# Designing a minibinder for an HTH merR-type protein

The target is an HTH merR-type domain-containing protein from Actinomycetes.

Target sequence: MRPEKKGDPVTSSHVPLRSQRGVYGISVTSELTGIGPQTLRLYERRGLITPTRTGGGTRRYSEDDVARLQKITELVAAGVNLIGIGQILQLEAENAVLAARNAELEQLVRSGVPDRA

Starting binder: SLRELREAVNALEDEVFDAITDAAEAAGDSPESQRFFNELFLEVDGKFERIYAVLNRLIDEEERRRAQ

Folding the sequences together gives this model.
């Protein structure tokens, strides 16, 4: 997926993907994930999620945040501690970047354009 | 300014919720303790939501006036 950039009167040049936009308040997120609101705050303090303050106000959780929280719940149930969960999520993010770069390189090879130096 | 006040309210909210989280960890993991602190968290969150509702309305009104 290619991100779309467009100008904004408040000078933002980046528009997040729909799945990254904060939509859910903390109460709805707690109901959707089964995670208590105090625990949601703990996960945020540990850097496992980064909710936004849409409009500069209350915390809002994105669809990606909800999916990440569901993954965290699965890992907790499997006996992984929060430090290990953080490492798993980081490795998954790094793997996604590498997969995207590999796909880009494969496209360049098919077109006959060498990779940049 | 009203945006500076909102930033101060954001910081206060973070400090309050950090304190609630710390107290919850100190109290331990009993079902009674977890219920108490989750309910407290939601109650406090609701109060901040009401504050932000007023504050954001005032900011929006001021910015509309300036844009005209």
């Amino acid at each position: 997926m290619r991100p779309e950039k467009k100008g904004d009167p408040v000078t933002s040049s980046h528009v997040p993907l729909r799945s990254q936009r904060g939509v859910y308040g903390i109460s709805v997120t707690s109901e959707l994930t089964g995670i208590g609101p105090q625990t949601l705050r703990l996960y945020e303090r540990r850097g496992l999620i980064t909710p936004t303050r849409t409009g500069g106000g209350t915390r809002r959780y994105s669809e990606d945040d909800v999916a990440r929280l569901q993954k965290i719940t699965e890992l907790v149930a499997a006996g992984v501690n929060l430090i290990g969960i953080g490492q798993i999520l980081q490795l998954e993010a790094e793997n996604a970047v590498l997969a995207a770069r590999n796909a880009e390189l494969e496209q360049l090879v098919r077109s006959g354009v060498p990779d940049r130096a | 300014s009203l945006r500076e006040l909102r930033e101060a309210v954001n910081a206060l909210e973070d400090e309050v919720f950090d304190a609630i989280t710390d107290a919850a960890e100190a109290a331990g993991d009993s079902p009674e303790s977890q219920r108490f602190f989750n309910e407290l968290f939601l109650e406090v969150d609701g109060k901040f939501e009401r504050i932000y509702a007023v504050l954001n309305r005032l900011i929006d009104e001021e910015e509309r006036r300036r844009a005209q």

All structures and binding effects here are computed rather than measured, so they may be mistaken.

## The first helix and the target's arginines

Q: Does Glu13Gln hurt or help predicted binding?

A: It helps, and this candidate becomes the parent, the design on which further changes are made. On the binder's first helix, Glu13 forms salt bridges with target loop residues Arg53 and Arg59. Gln13 hydrogen-bonds to both instead, and binder Asn10 gains a hydrogen bond to Arg53. A neutral amide may suffice because binder Asp14 already pairs with these arginines.

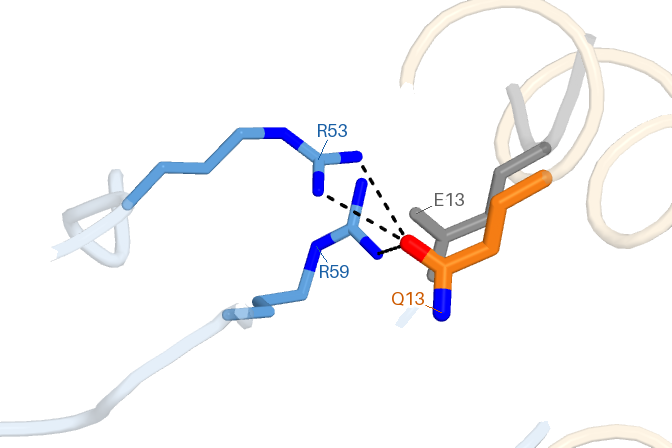
Glu13Gln, with the old side chain gray, the new one orange, and target Arg53 and Arg59 blue. Throughout, dashed lines are the polar contacts of just the one model drawn; the text goes by what most predictions agree on, which may be fewer bonds.

Q: Is binding preserved in Asp18Tyr + Thr21Glu?

A: No, predicted binding falls sharply. In the parent, Asp18 forms salt bridges with target Arg41 and Arg45, while Thr21 rests against target Leu42. The candidate cannot be placed reliably. Losing the Asp18 charge is a plausible cause, but the changes are not tested separately.

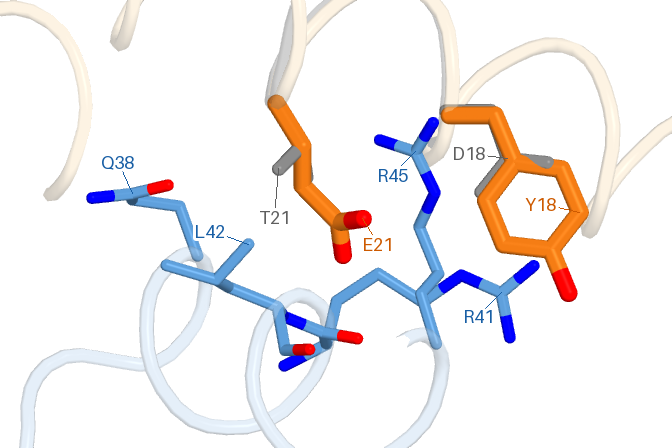
Asp18Tyr + Thr21Glu, laid onto the parent's pose beside target Gln38, Arg41, Leu42 and Arg45.

Q: If we introduce Asp14Met + Leu42Ile, should we expect improvement?

A: No, expect a steep decline. Methionine cannot replace Asp14's salt bridges to target Arg53 and Arg59. On the binder's second helix, isoleucine reshapes a side chain that lies against target Ser27 and Pro37. No dependable binding arrangement emerges, and either change could contribute.

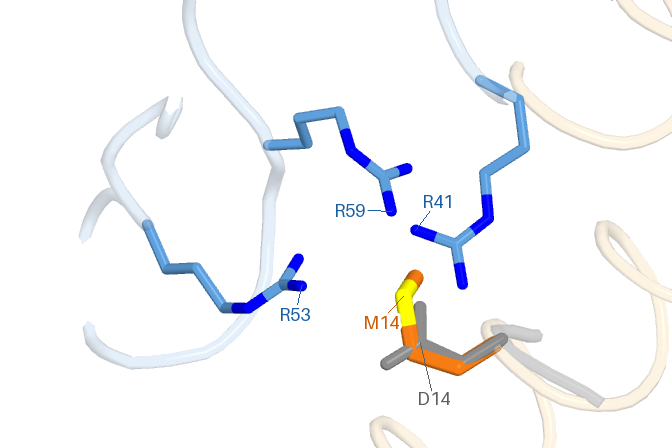
Asp14Met near target Arg41, Arg53 and Arg59.

Q: Does Asn10Glu + Gln13Leu represent an improvement?

A: No, predicted binding is about the same, and the parent stays. Glu10 still touches target Arg53, now with a backbone hydrogen bond. Leu13 gives up the hydrogen bonds to target Arg53 and Arg59 and leans on Thr58. New contacts, including a hydrogen bond from binder Asn38 to the target's Gln38 backbone, may offset the loss.

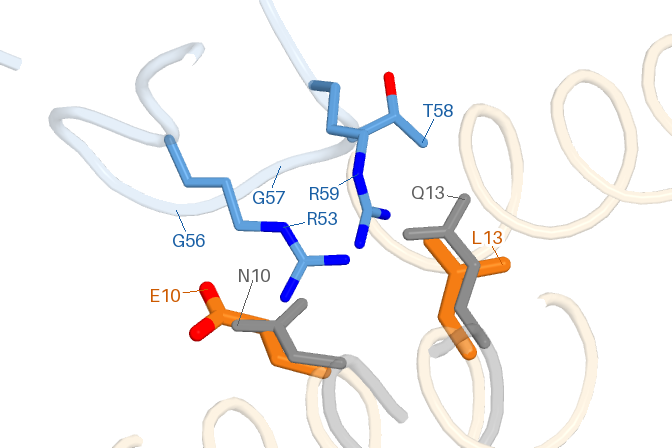
Asn10Glu + Gln13Leu beside target Arg53, Thr58 and Arg59.

Q: Does Asp14Glu + Asp18Thr make the association less stable?

A: Yes, it is predicted to be far less stable. The parent's Asp14 pairs with target Arg53 and Arg59, and its Asp18 with target Arg41 and Arg45. Lengthening one acid and removing the other may disrupt this network, though there is no trustworthy pose to inspect.

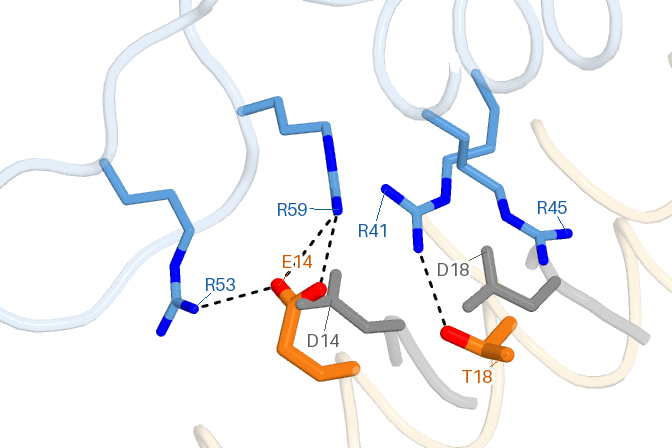
Asp14Glu + Asp18Thr among target Arg41, Arg45, Arg53 and Arg59.

## Around the target's glycine-rich loop and Ile26

Q: Could Glu49Arg boost affinity?

A: No, it is predicted to reduce binding. The parent's Glu49, on the second helix, forms a salt bridge with target Arg60, whereas Arg49 only lies against target Thr58. Reversing the charge probably replaces attraction with repulsion.

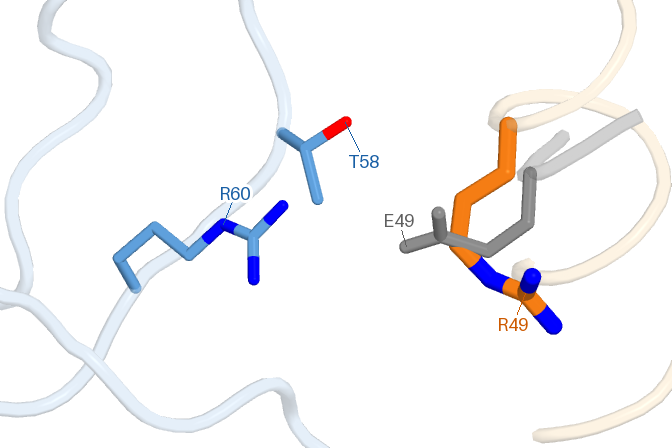
Glu49Arg beside target Thr58 and Arg60.

Q: Does Asp22Glu + Asp45Asn hurt or help?

A: It hurts predicted binding. Asp22's salt bridge to target Arg45 disappears, and the longer Glu22 finds no lasting partner. Asn45 only grazes target Ile26, where Asp45 fits closely, and binder Phe17 also loses Ile26. Either site could account for the decline.

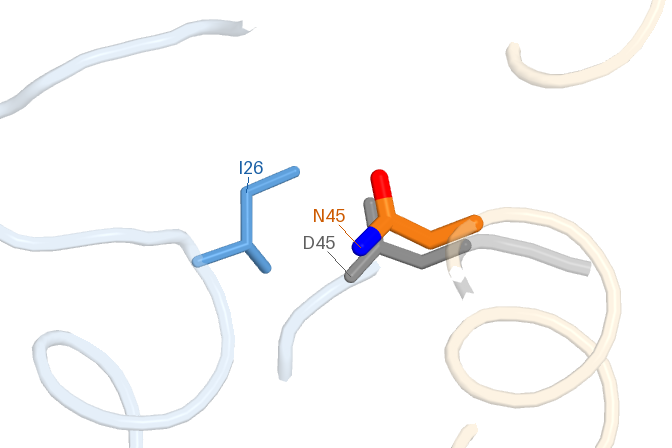
Asp45Asn next to target Ile26.

Q: Is binding preserved with Arg6Glu?

A: No, it is predicted to be greatly reduced. Arg6, early in the first helix, hydrogen-bonds to the target's Gly55 backbone and rests on Gly56. The candidate has no reliable placement. Glutamate is shorter and cannot donate a hydrogen bond from its side chain, which may explain the loss.

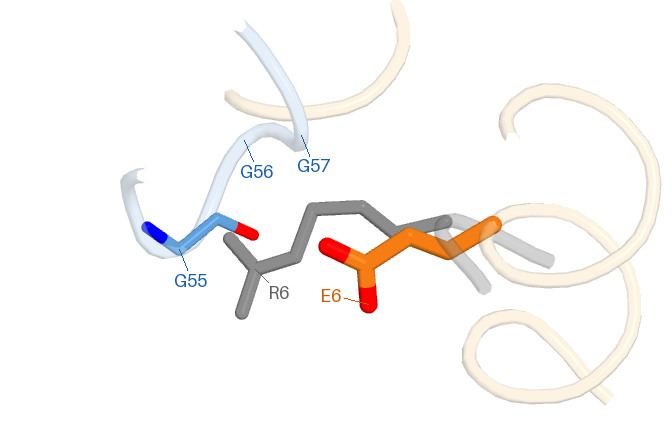
Arg6Glu beside target Gly55, Gly56 and Gly57.

## The target's helix from Pro37 to Arg46

Q: Should we expect Phe17Met + Asp18Glu to improve the binder?

A: No, expect a decline. Phe17 sits against target Ile26 and Arg41, while Met17 merely brushes Arg41. Glu18 retains the salt bridges to target Arg41 and Arg45. Losing the broad aromatic surface therefore seems the likelier cause, although the longer acid may also matter.

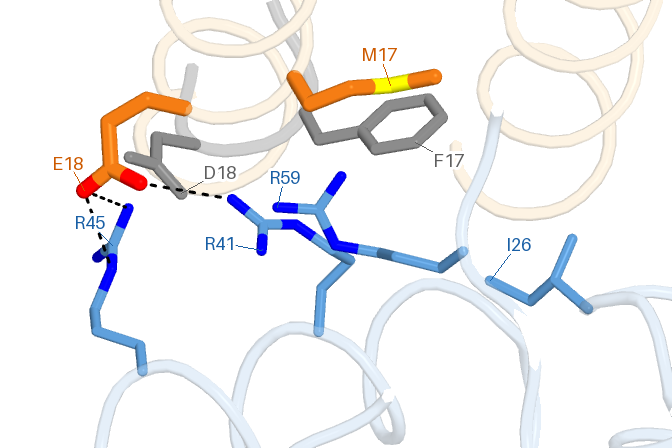
Phe17Met + Asp18Glu with target Ile26, Arg41, Arg45 and Arg59.

Q: Is Ala24Tyr + Phe41Asn an improvement?

A: Yes, a large predicted improvement, and this becomes the parent. Tyr24 keeps alanine's contact with target Gln38 and adds a hydrogen bond to Thr39. Binder Phe41 lies across target Ile26, Pro37, Gln38 and Arg41; the smaller Asn41 keeps Pro37 and hydrogen-bonds to Gln38. Polar groups may suit this patch, but neither change alone can be credited with the whole gain.

Elsewhere, binder Asn10 and Gln13 trade their hydrogen bonds to target Arg53 for bonds to the Gly55 and Gly57 backbones, respectively. Binder Arg6 loses its bond to Gly55.

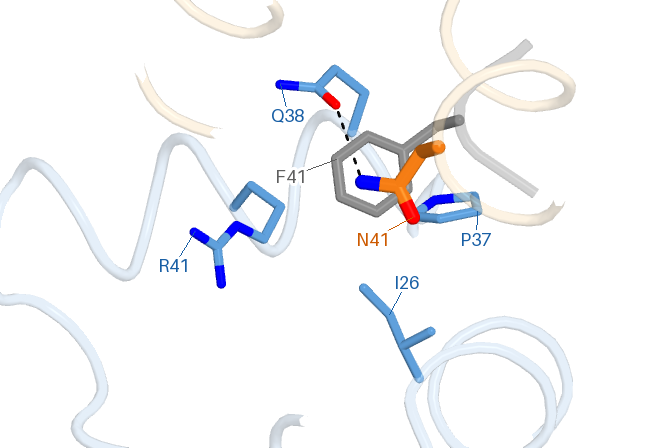
Phe41Asn among target Ile26, Pro37, Gln38 and Arg41.

## The second helix and the target's loop

Q: Does Asp22Glu + Tyr52Arg destabilize the association?

A: Yes, the modelled association is much less stable. Glu22 keeps the salt bridge to target Arg45 this time. Tyr52 covers target Gly56, Gly57 and Thr58, which Arg52 only skims. A flat ring probably fits the exposed glycine backbone better than a flexible, charged chain, though Glu22 may share responsibility.

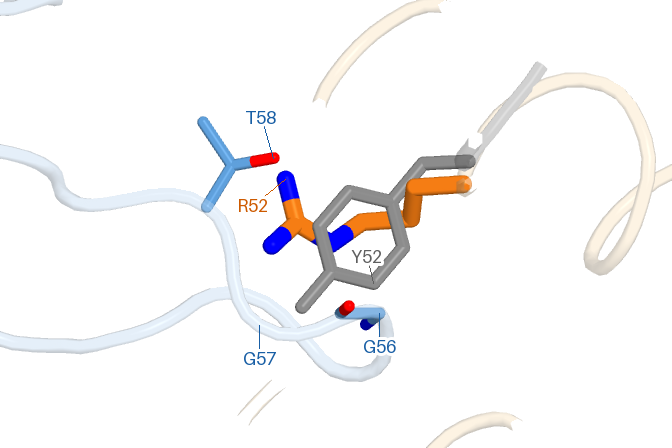
Tyr52Arg near target Gly56, Gly57 and Thr58, with the parent laid onto the new pose.

Q: Could Phe37His + Tyr52Lys strengthen binding?

A: No, expect much weaker binding. His37 touches target Gln38 just as Phe37 does, but Lys52 makes no sustained contact with the target. As in the previous candidate, binder Asn10 and Gln13 lose their hydrogen bonds to the loop. This again suggests, without isolating it, that Tyr52 helps seat this end.

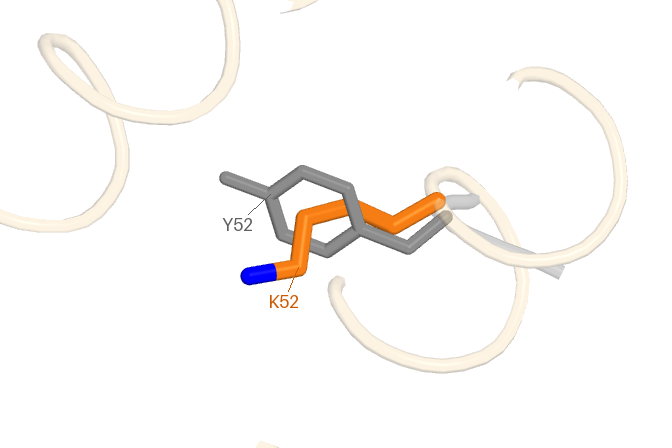
Tyr52Lys, with the parent laid onto the new pose and no target residue near enough to draw.

## Across the target's helical face and loop

Q: Does Glu25Ile + Phe48Leu hurt or help?

A: It helps predicted binding, and both changes pass into the parent. Ile25 keeps Glu25's contact with target Leu42 but gives up salt bridges to Arg45 and Arg46. Binder position 48 scarcely reaches target Thr58 with either side chain. Binder Asn41 gains a hydrogen bond to target Arg41, while Tyr24 loses its bond to target Thr39. A nonpolar partner may suit target Leu42, but the contacts do not fully explain the gain.

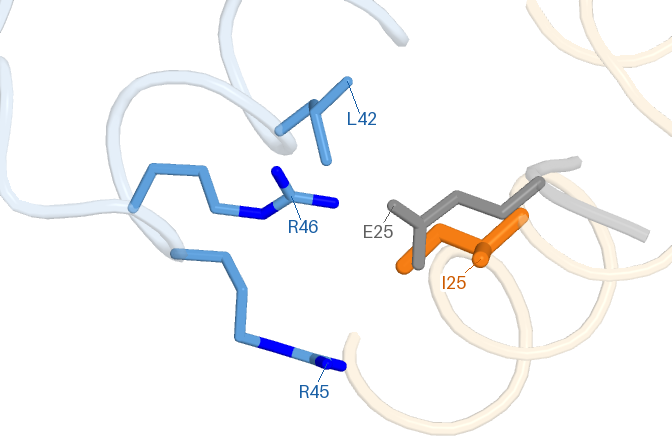
Glu25Ile beside target Leu42, Arg45 and Arg46.

Q: Is binding preserved in Gln13Met + Phe17Trp?

A: No, predicted binding is reduced. Met13 loses glutamine's hydrogen bond to the target's Gly57 backbone and finds no stable replacement. Trp17, like phenylalanine, rests on target Arg41, but binder Asp18 loses its salt bridge to target Arg45. The missing amide or the bulkier ring could be responsible.

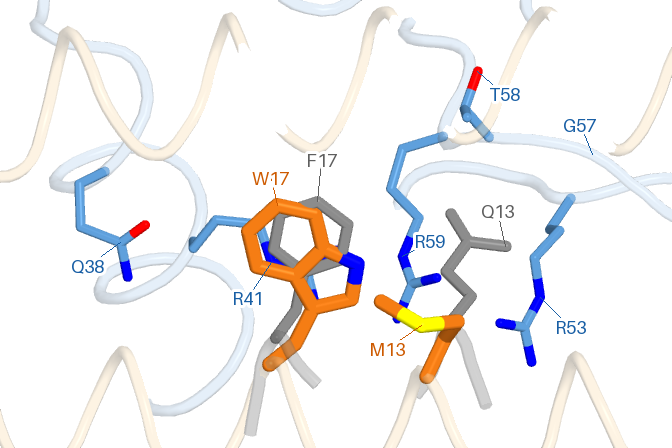
Gln13Met + Phe17Trp near target Arg41, Arg53, Gly57 and Arg59.

Q: If we introduce Gln13Met + Asn38His, should the binder improve?

A: No, expect a large decline. Met13 again forfeits the bond to target Gly57. Binder Asn38 nestles against target Gly36 and Pro37 and hydrogen-bonds to the Gln38 backbone, whereas His38 retains only Pro37. The deeper drop hints that the small amide at position 38 matters.

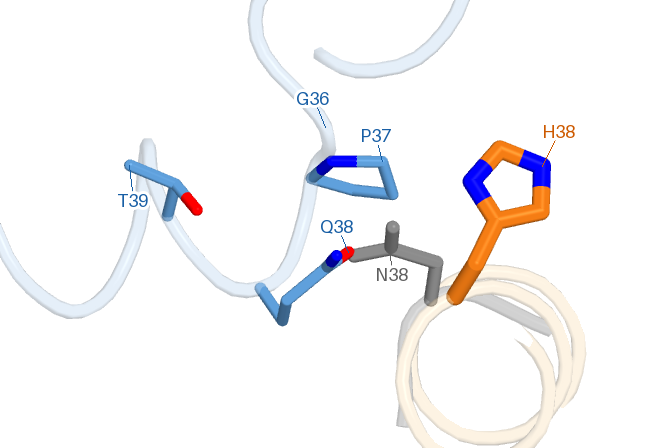
Asn38His beside target Gly36, Pro37, Gln38 and Thr39.

Q: Does Asn41Ile make the association less stable?

A: Yes, predicted stability falls. Ile41 still touches target Pro37 and Gln38, but cannot make asparagine's hydrogen bonds to target Gln38 and Arg41. This single change supports the idea that the position benefits from polar bonding as well as packing.

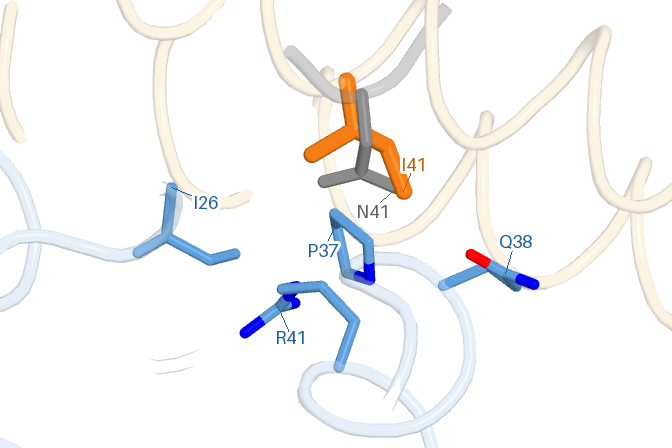
Asn41Ile among target Ile26, Pro37, Gln38 and Arg41.

## The whole interface

The best design carries Glu13Gln + Ala24Tyr + Glu25Ile + Phe41Asn + Phe48Leu. Its interface is modelled with confidence, and its predicted binding is far better than the starting binder's.

Final binder: SLRELREAVNALQDEVFDAITDAYIAAGDSPESQRFFNELNLEVDGKLERIYAVLNRLIDEEERRRAQ

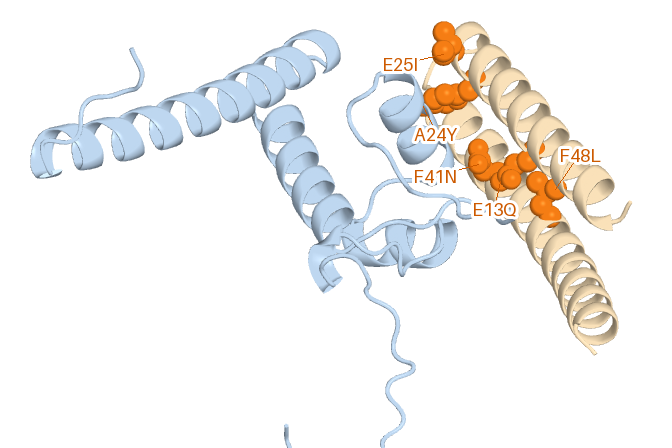
The final complex, with the target pale blue, the binder pale orange and changed side chains as orange spheres.

On the binder's first helix, the predictions favor aspartates at 14, 18 and 22 facing the target's arginines, with Phe17 against target Arg41. At the target's glycine-rich loop, they favor binder Arg6, the ring of Tyr52 and amides at 10 and 13, although Glu10 with Leu13 is tolerated in an earlier parent.

Around target Pro37 and Gln38, they favor small hydrogen-bonding side chains, binder Asn38 and Asn41. Binder Tyr24 and Ile25 also appear suitable, though each is tested only alongside another change.

The predictions argue against reversing the charge at binder position 6 or 49 and, from paired changes, against methionine at 13 or a basic residue at 52. Despite the target's many arginines, they favor acids at particular positions over negative charge everywhere.